User: The target is a four helix bundle protein from a Patescibacteria bacterium: MKYHEHYSYQIGYKLSNIIWKIVKKWDYFSQDTIGKQLVRSIDAISSNIAEGWHRYYKKDKILFFNYSRSSFYESLDFINKAINRNLITKEESQIIQNLIREFPKSMNGLIKGTKENLKK
The starting minibinder is: MKKAIKEFKKIMKEFKKEVKKAGKEDIPELYAKFAKKAVKFYEIAVKYGKDDDEIDEALELAEEGFDLPDETLEELFEN

The two are predicted to dock like this:
Amino acid sequence: MKYHEHYSYQIGYKLSNIIWKIVKKWDYFSQDTIGKQLVRSIDAISSNIAEGWHRYYKKDKILFFNYSRSSFYESLDFINKAINRNLITKEESQIIQNLIREFPKSMNGLIKGTKENLKK
Amino acid sequence: MKKAIKEFKKIMKEFKKEVKKAGKEDIPELYAKFAKKAVKFYEIAVKYGKDDDEIDEALELAEEGFDLPDETLEELFEN
Repeated sequence: MKYHEHYSYQIGYKLSNIIWKIVKKWDYFSQDTIGKQLVRSIDAISSNIAEGWHRYYKKDKILFFNYSRSSFYESLDFINKAINRNLITKEESQIIQNLIREFPKSMNGLIKGTKENLKK
Repeated sequence: MKKAIKEFKKIMKEFKKEVKKAGKEDIPELYAKFAKKAVKFYEIAVKYGKDDDEIDEALELAEEGFDLPDETLEELFEN
């Protein structure tokens, strides 16, 4: 299995594309403040999975998958703030809702599977 | 390393209490803060863990905090 075939990576990649399209609609002030931070943190979800996937040692893999999970919750906090500021519409939040719900389960499984299936 | 484990157990216990008491609008910030502390704990375990058993213990401990009930996440998008 390659890293881009894992469900956690697919979720992060889809979130990156959706968030990019949402943030591009914002006024400059919102883009330059919360938008910049949200784009960076959401893109880090998939980037850290790719990084951890290619690490040799179990401990390094799990560390990078944890960076991904931390980036996910940071992104969730920015998304919540964006919703409260009327930067993300209800329709837009519904588009990402299933991805947000599925990622913690998928990532928790990836970390658990990495711990149990690797000896090094 | 024992000190770091003891400190993280306190962090996780407080996190779980805060999530149970929090309104839905506060939950994302709580998870973001916890996840950052969990990453720092893993970094300590990787740098200072003496063997794979100690690192595995740290991993098991941190994972207990990420067992989030489905209804908690769904409440974030119920306006």
Where do they meet?

Advisor: Binder helices 2, 3 and 4 cover a helical surface where the target's I62, L63, Y67 and Y73 lie among positive residues such as K59, R69, R101 and K115. All structures and binding effects here are model predictions, so experiments might disagree. The starting design is the first baseline.

User: Binder I55 rests against target K59, and binder D70 pairs with target K105. Do I55E and D70Y help or hurt?

Advisor: They hurt predicted binding. E55 forms a salt bridge with target K59, while Y70 trades its bridge for packing on target P104. The new pairing may not repay the lost charge and hydrophobic bulk.

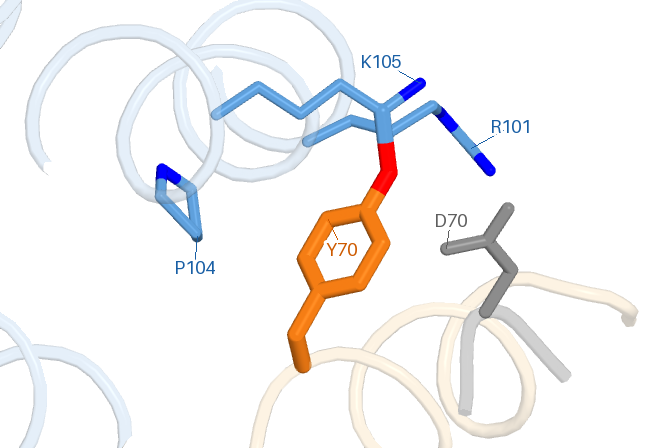
D70Y near target R101, P104 and K105, with the old side chain gray, the new orange and the target's residues blue. Dashes in these pictures mark polar contacts in a single prediction; the description keeps to bonds found in a majority of the models.

User: Binder Y31 and F66 both touch target Y73, and F66 also touches target R69. Any penalty from Y31L and F66R?

Advisor: None predicted, and no bonus either. L31 keeps its contact. R66 brings like charge near target R69, perhaps offset by a new bridge between that arginine and binder D70.

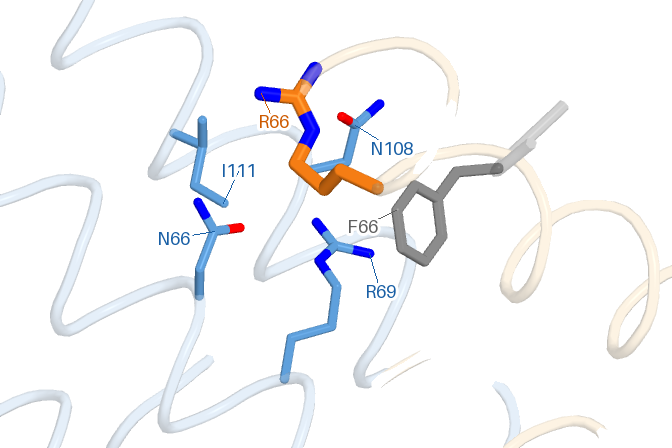
F66R beside target N66, R69, N108 and I111.

User: Binder V46 and I55 both lean on target K59. Do V46A and I55V weaken or strengthen the association?

Advisor: Neither, in the model. A46 still meets that lysine and V55 only grazes it, so modest trimming seems tolerated.

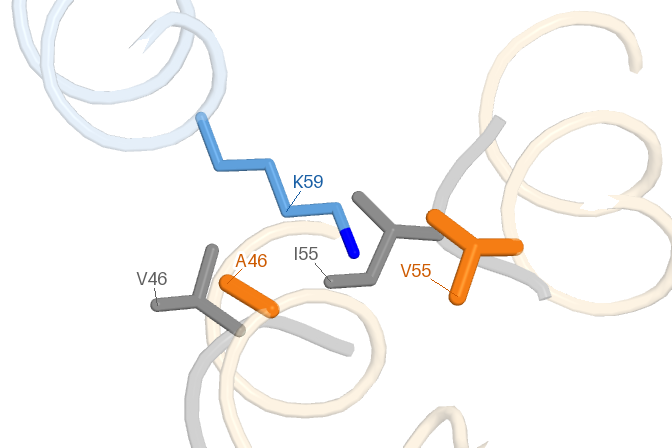
V46A and I55V around target K59.

User: Binder P28 sits on target L76, D77 and N80, and binder F77 on target I83, S93, Q97 and I100. Might P28S with F77R bind more poorly?

Advisor: No, similar binding is expected. R77 leaves that patch for the like-charged target R101, but S28 hydrogen bonds to target D77 and N80, which may compensate.

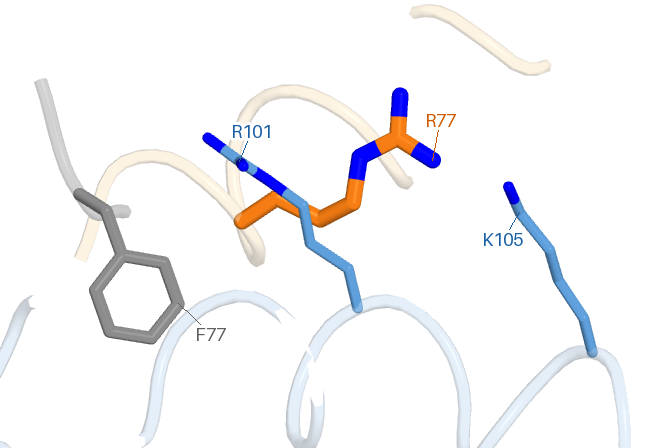
F77R near target R101 and K105.

User: Binder L59 contacts target I62 and K115, and binder F66 covers target R69 and Y73. True or false: L59T with F66N would outperform the baseline.

Advisor: False, it is predicted to underperform. T59 loses target I62, and N66 replaces packing on target Y73 with a backbone hydrogen bond. Smaller, polar side chains probably bury too little surface.

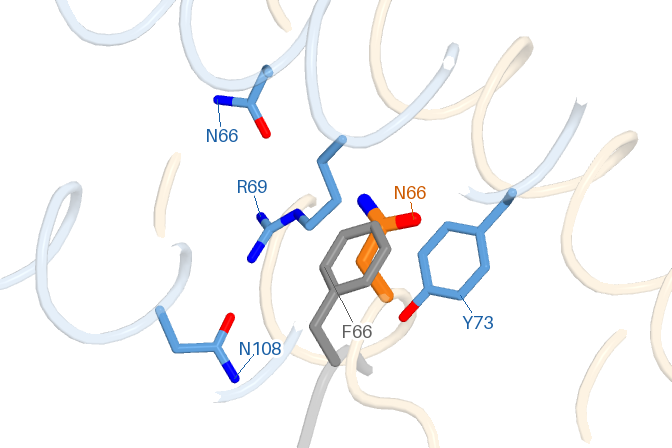
F66N among target N66, R69, Y73 and N108.

User: Binder D56 and D70 bridge to target K58 and K105, respectively. Is binding gained or reduced with D56E and D70E?

Advisor: Neither, by prediction. E56 switches to target K115 and E70 keeps its partner, so either acid length apparently finds a lysine.

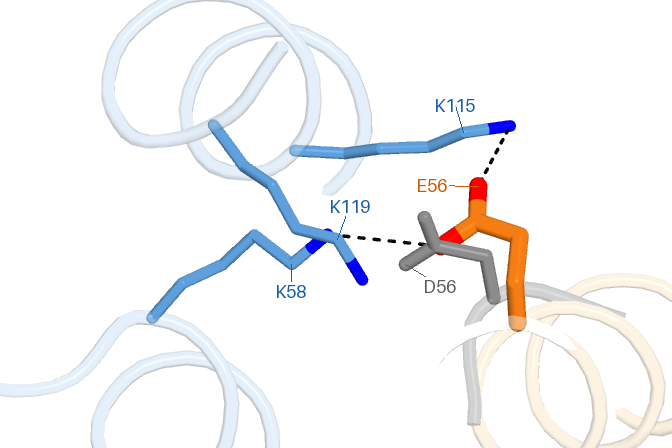
D56E with target K58, K115 and K119.

User: Binder E74 pairs with target R101, and binder N79, in a loop, brushes target K90. Do E74N and N79K help or hurt?

Advisor: Neither, as modelled. N74 holds the arginine by a hydrogen bond, and K79 lies against target I83. That salt bridge looks replaceable.

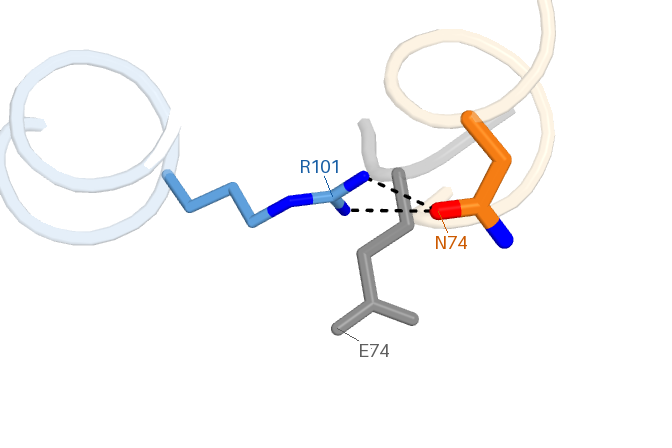
E74N beside target R101.

User: Binder Y31 lies on target Y73, while binder D52 has no lasting contact. Any penalty from Y31F and D52E?

Advisor: No computed penalty or bonus. F31 retains the packing, suggesting the hydroxyl is dispensable, and E52 hardly reaches target K58.

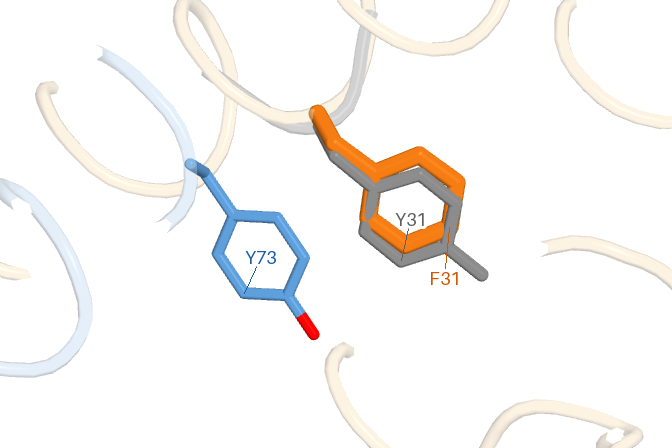
Y31F against target Y73.

User: In helix 2, binder D26 has no steady partner and Y42 touches target L63. Do D26G and Y42L weaken or strengthen the association?

Advisor: They strengthen it in the prediction, and this mutant becomes the baseline. L42 settles against target N66, binder E63 gains contact with target I111, and G26 still has no partner. Compact leucine may let the helices seat better, though neither mutation is tested alone.

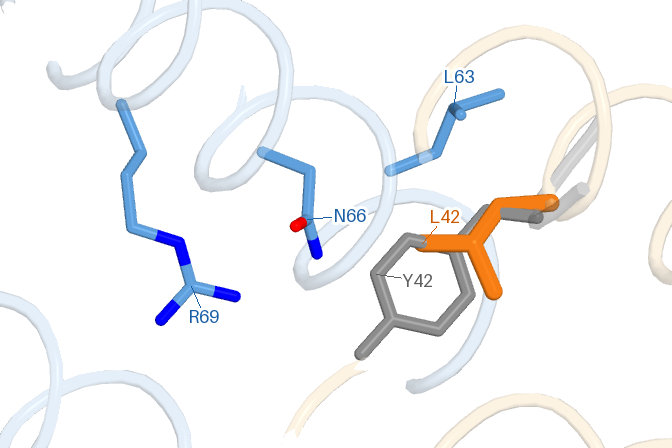
Y42L near target L63, N66 and R69.

User: Binder E43 lies against target L63 and Y67, hydrogen bonding to the tyrosine, and binder E60 pairs with target K115. Might E43W with E60Y bind more poorly?

Advisor: Yes, poorer binding is expected, so the baseline stays. W43 keeps only target L63, and Y60 scarcely meets the lysine. The rings seem poor substitutes for two polar interactions.

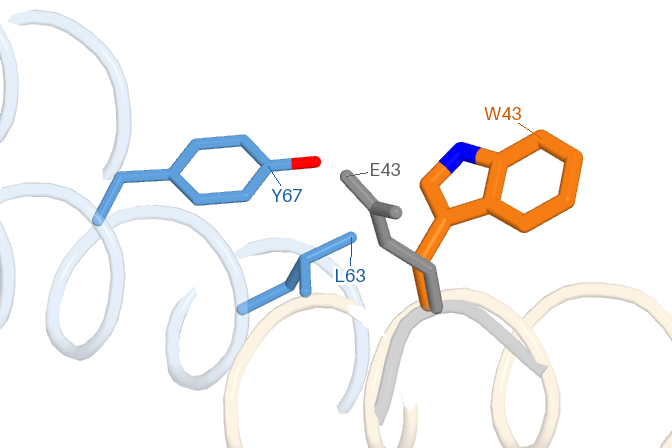
E43W beside target L63 and Y67.

User: Binder F66 covers target R69 and Y73, and binder E74 now just brushes target R101. True or false: F66M with E74D would beat the baseline.

Advisor: False, they are predicted to tie. M66 keeps both contacts and adds a backbone hydrogen bond to target Y73, while D74 bridges to target R101. Binder D56 and E63 lose their bridges to target K58 and R69, possibly cancelling the gains.

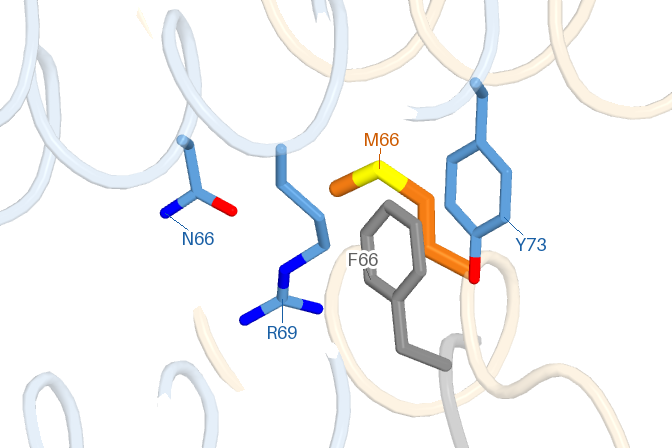
F66M with target N66, R69 and Y73.

User: Binder V39 nestles against target N66 and Y67, and binder V46 against target K59. Is binding gained or reduced with V39Y and V46W?

Advisor: Predicted binding is greatly reduced. Y39 keeps only target Y67, W46 moves onto target D60 and L63, and binder E43 loses its hydrogen bond. Large rings probably crowd this face of helix 2.

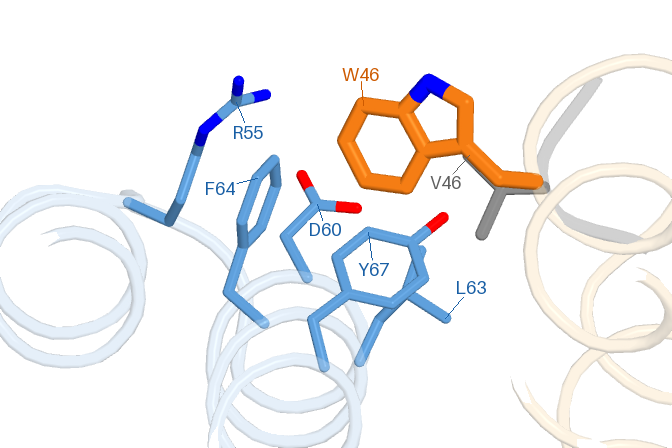
V46W among target R55, D60, L63, F64 and Y67.

User: With binder E43 on target L63 and Y67, and binder F66 on target R69 and Y73, do E43M and F66K help or hurt?

Advisor: They hurt badly in the model. M43 touches target Y67 without the hydrogen bond. K66 meets target R69 and N108, holding Y73 only through a backbone hydrogen bond. Charge repulsion is a doubtful explanation, since the F66R mutant ties, so suspicion falls partly on losing E43.

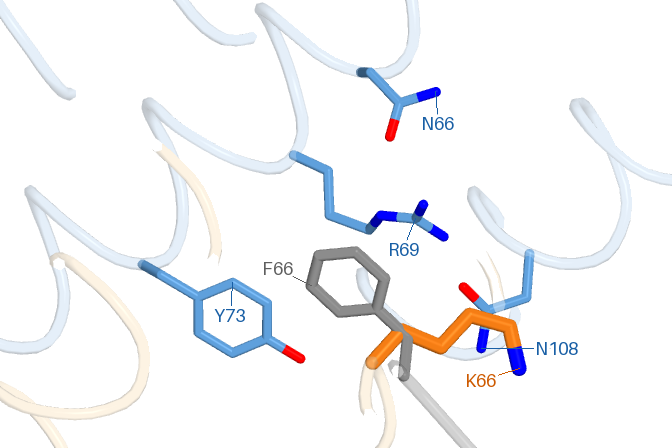
F66K near target N66, R69, Y73 and N108.

User: Binder L42 contacts target N66, and binder L59 contacts target I62. Any penalty from L42A and L59V?

Advisor: Yes, a large predicted penalty. A42 barely reaches target L63 and N66, and V59 only skims target I62 and N66. Shortening both leucines likely leaves a hollow.

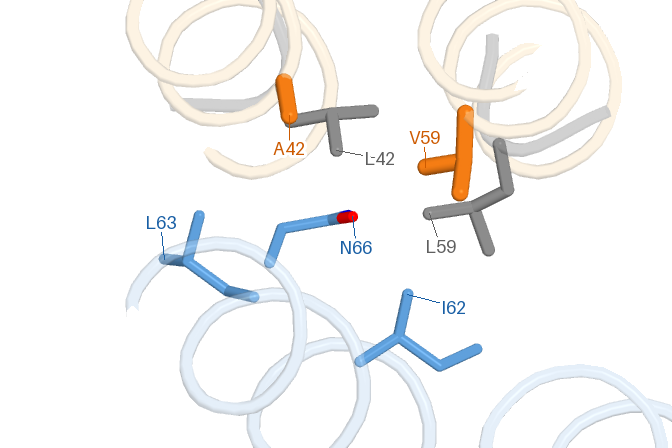
L59V and L42A around target I62, L63 and N66.

User: Binder E43 hydrogen bonds to target Y67, and binder E63 pairs with target R69 while touching I111. Do E43M and E63I weaken or strengthen the association?

Advisor: They weaken it sharply, by prediction. M43 retains only target L63, and I63 only target I111. Every mutant replacing E43 falls behind, which implicates its hydrogen bond, although each carries another mutation.

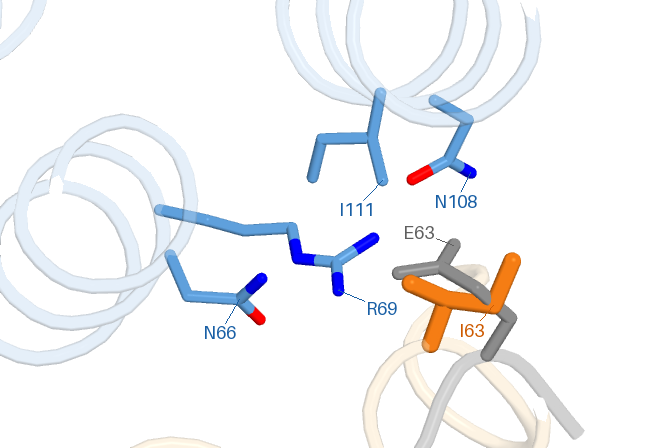
E63I with target N66, R69, N108 and I111.

User: Binder E29 grazes target D77, and binder E63 has those same R69 and I111 contacts. Might E29A with E63S bind more poorly?

Advisor: No, binding should be similar. A29 and S63 make only faint contact, while binder A62 gains a backbone hydrogen bond to target R69. The lost bridge seems dispensable, pointing again to E43M in the previous mutant.

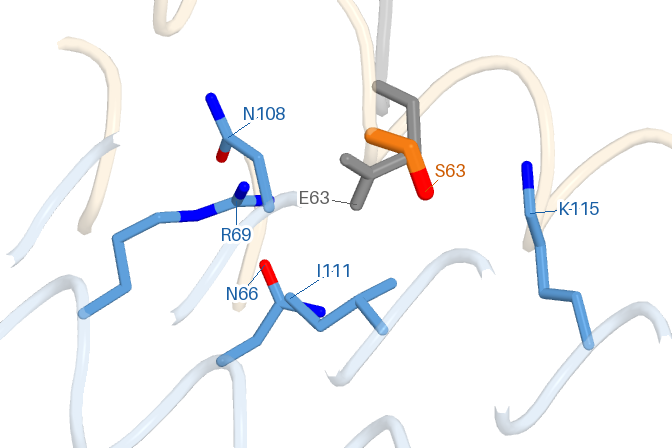
E63S near target N66, R69, N108, I111 and K115.

User: Binder Y31 and F66 share target Y73. True or false: Y31K with F66T would outperform the baseline.

Advisor: False, weaker binding is predicted. K31 still touches that tyrosine, but T66 reaches only target R69. The ring probably gets too little hydrophobic cover.

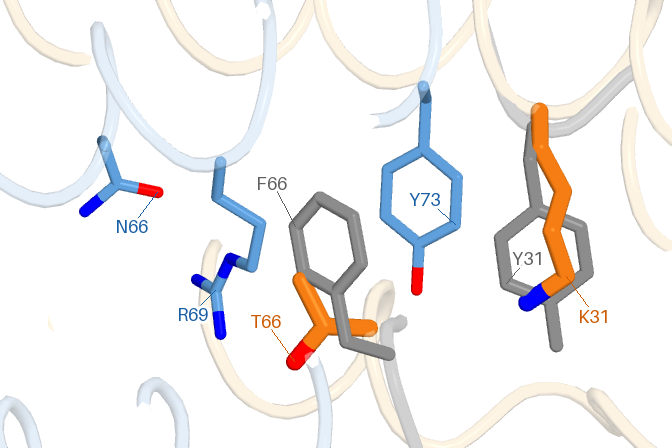
F66T and Y31K around target N66, R69 and Y73.

User: Binder I55 leans on target K59, and binder F66 on target R69 and Y73. Is binding gained or reduced with I55F and F66M?

Advisor: Gained, in the prediction, so both mutations are kept. F55 spans target K59 and I62, and binder D52 pairs with that lysine. M66 keeps its packing and adds the backbone hydrogen bond to target Y73, while binder L68 and L73 meet target Y73 and L76. Since F66M only ties alongside E74D, the wider reach of F55 plausibly matters, though it is never isolated.

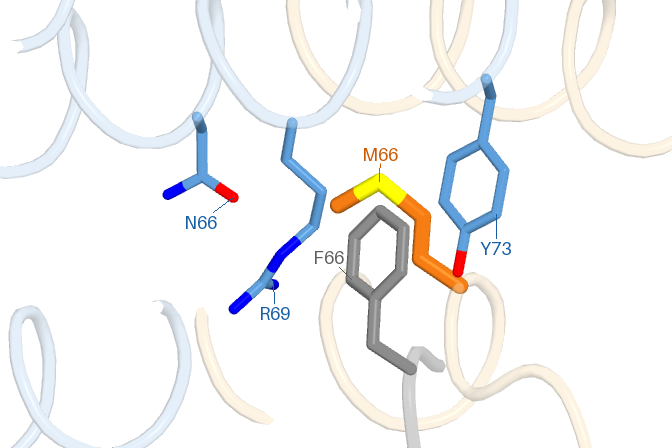
F66M against target N66, R69 and Y73.

User: Which design is best overall?

Advisor: The one carrying D26G, Y42L, I55F and F66M, predicted to bind far better than the start, with a confidently modelled interface: MKKAIKEFKKIMKEFKKEVKKAGKEGIPELYAKFAKKAVKFLEIAVKYGKDDDEFDEALELAEEGMDLPDETLEELFEN

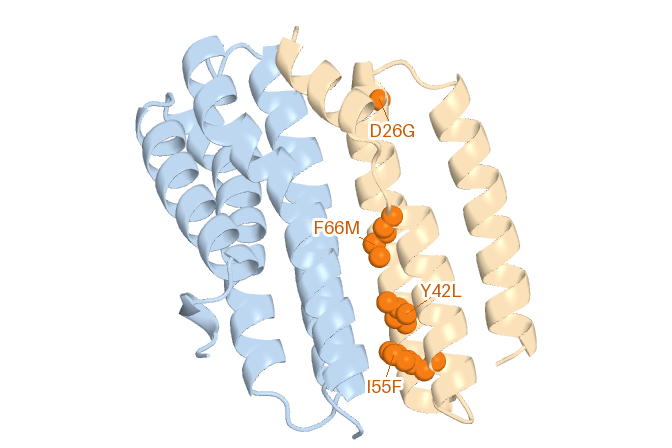
The final complex, with the target pale blue, the binder pale orange and side chains differing from the start as orange spheres.

User: What does this target want from a binder?

Advisor: The predictions favor close hydrophobic packing around target K59, I62 and N66, from phenylalanine at binder position 55 and leucines at 42 and 59. They favor keeping binder E43 for its hydrogen bond to target Y67, with small side chains nearby at 39 and 46. Target Y73 suits methionine or phenylalanine at binder 66 and an aromatic residue or leucine at 31.

An acid at binder 70 complements target K105, while positions 56, 63, 74 and 77 tolerate some change. With the caution that the mutations all come in pairs, the predictions argue against large rings at 39 and 46, shortening the leucines at 42 and 59, hydrophobic replacements for E43, and short polar residues at 66.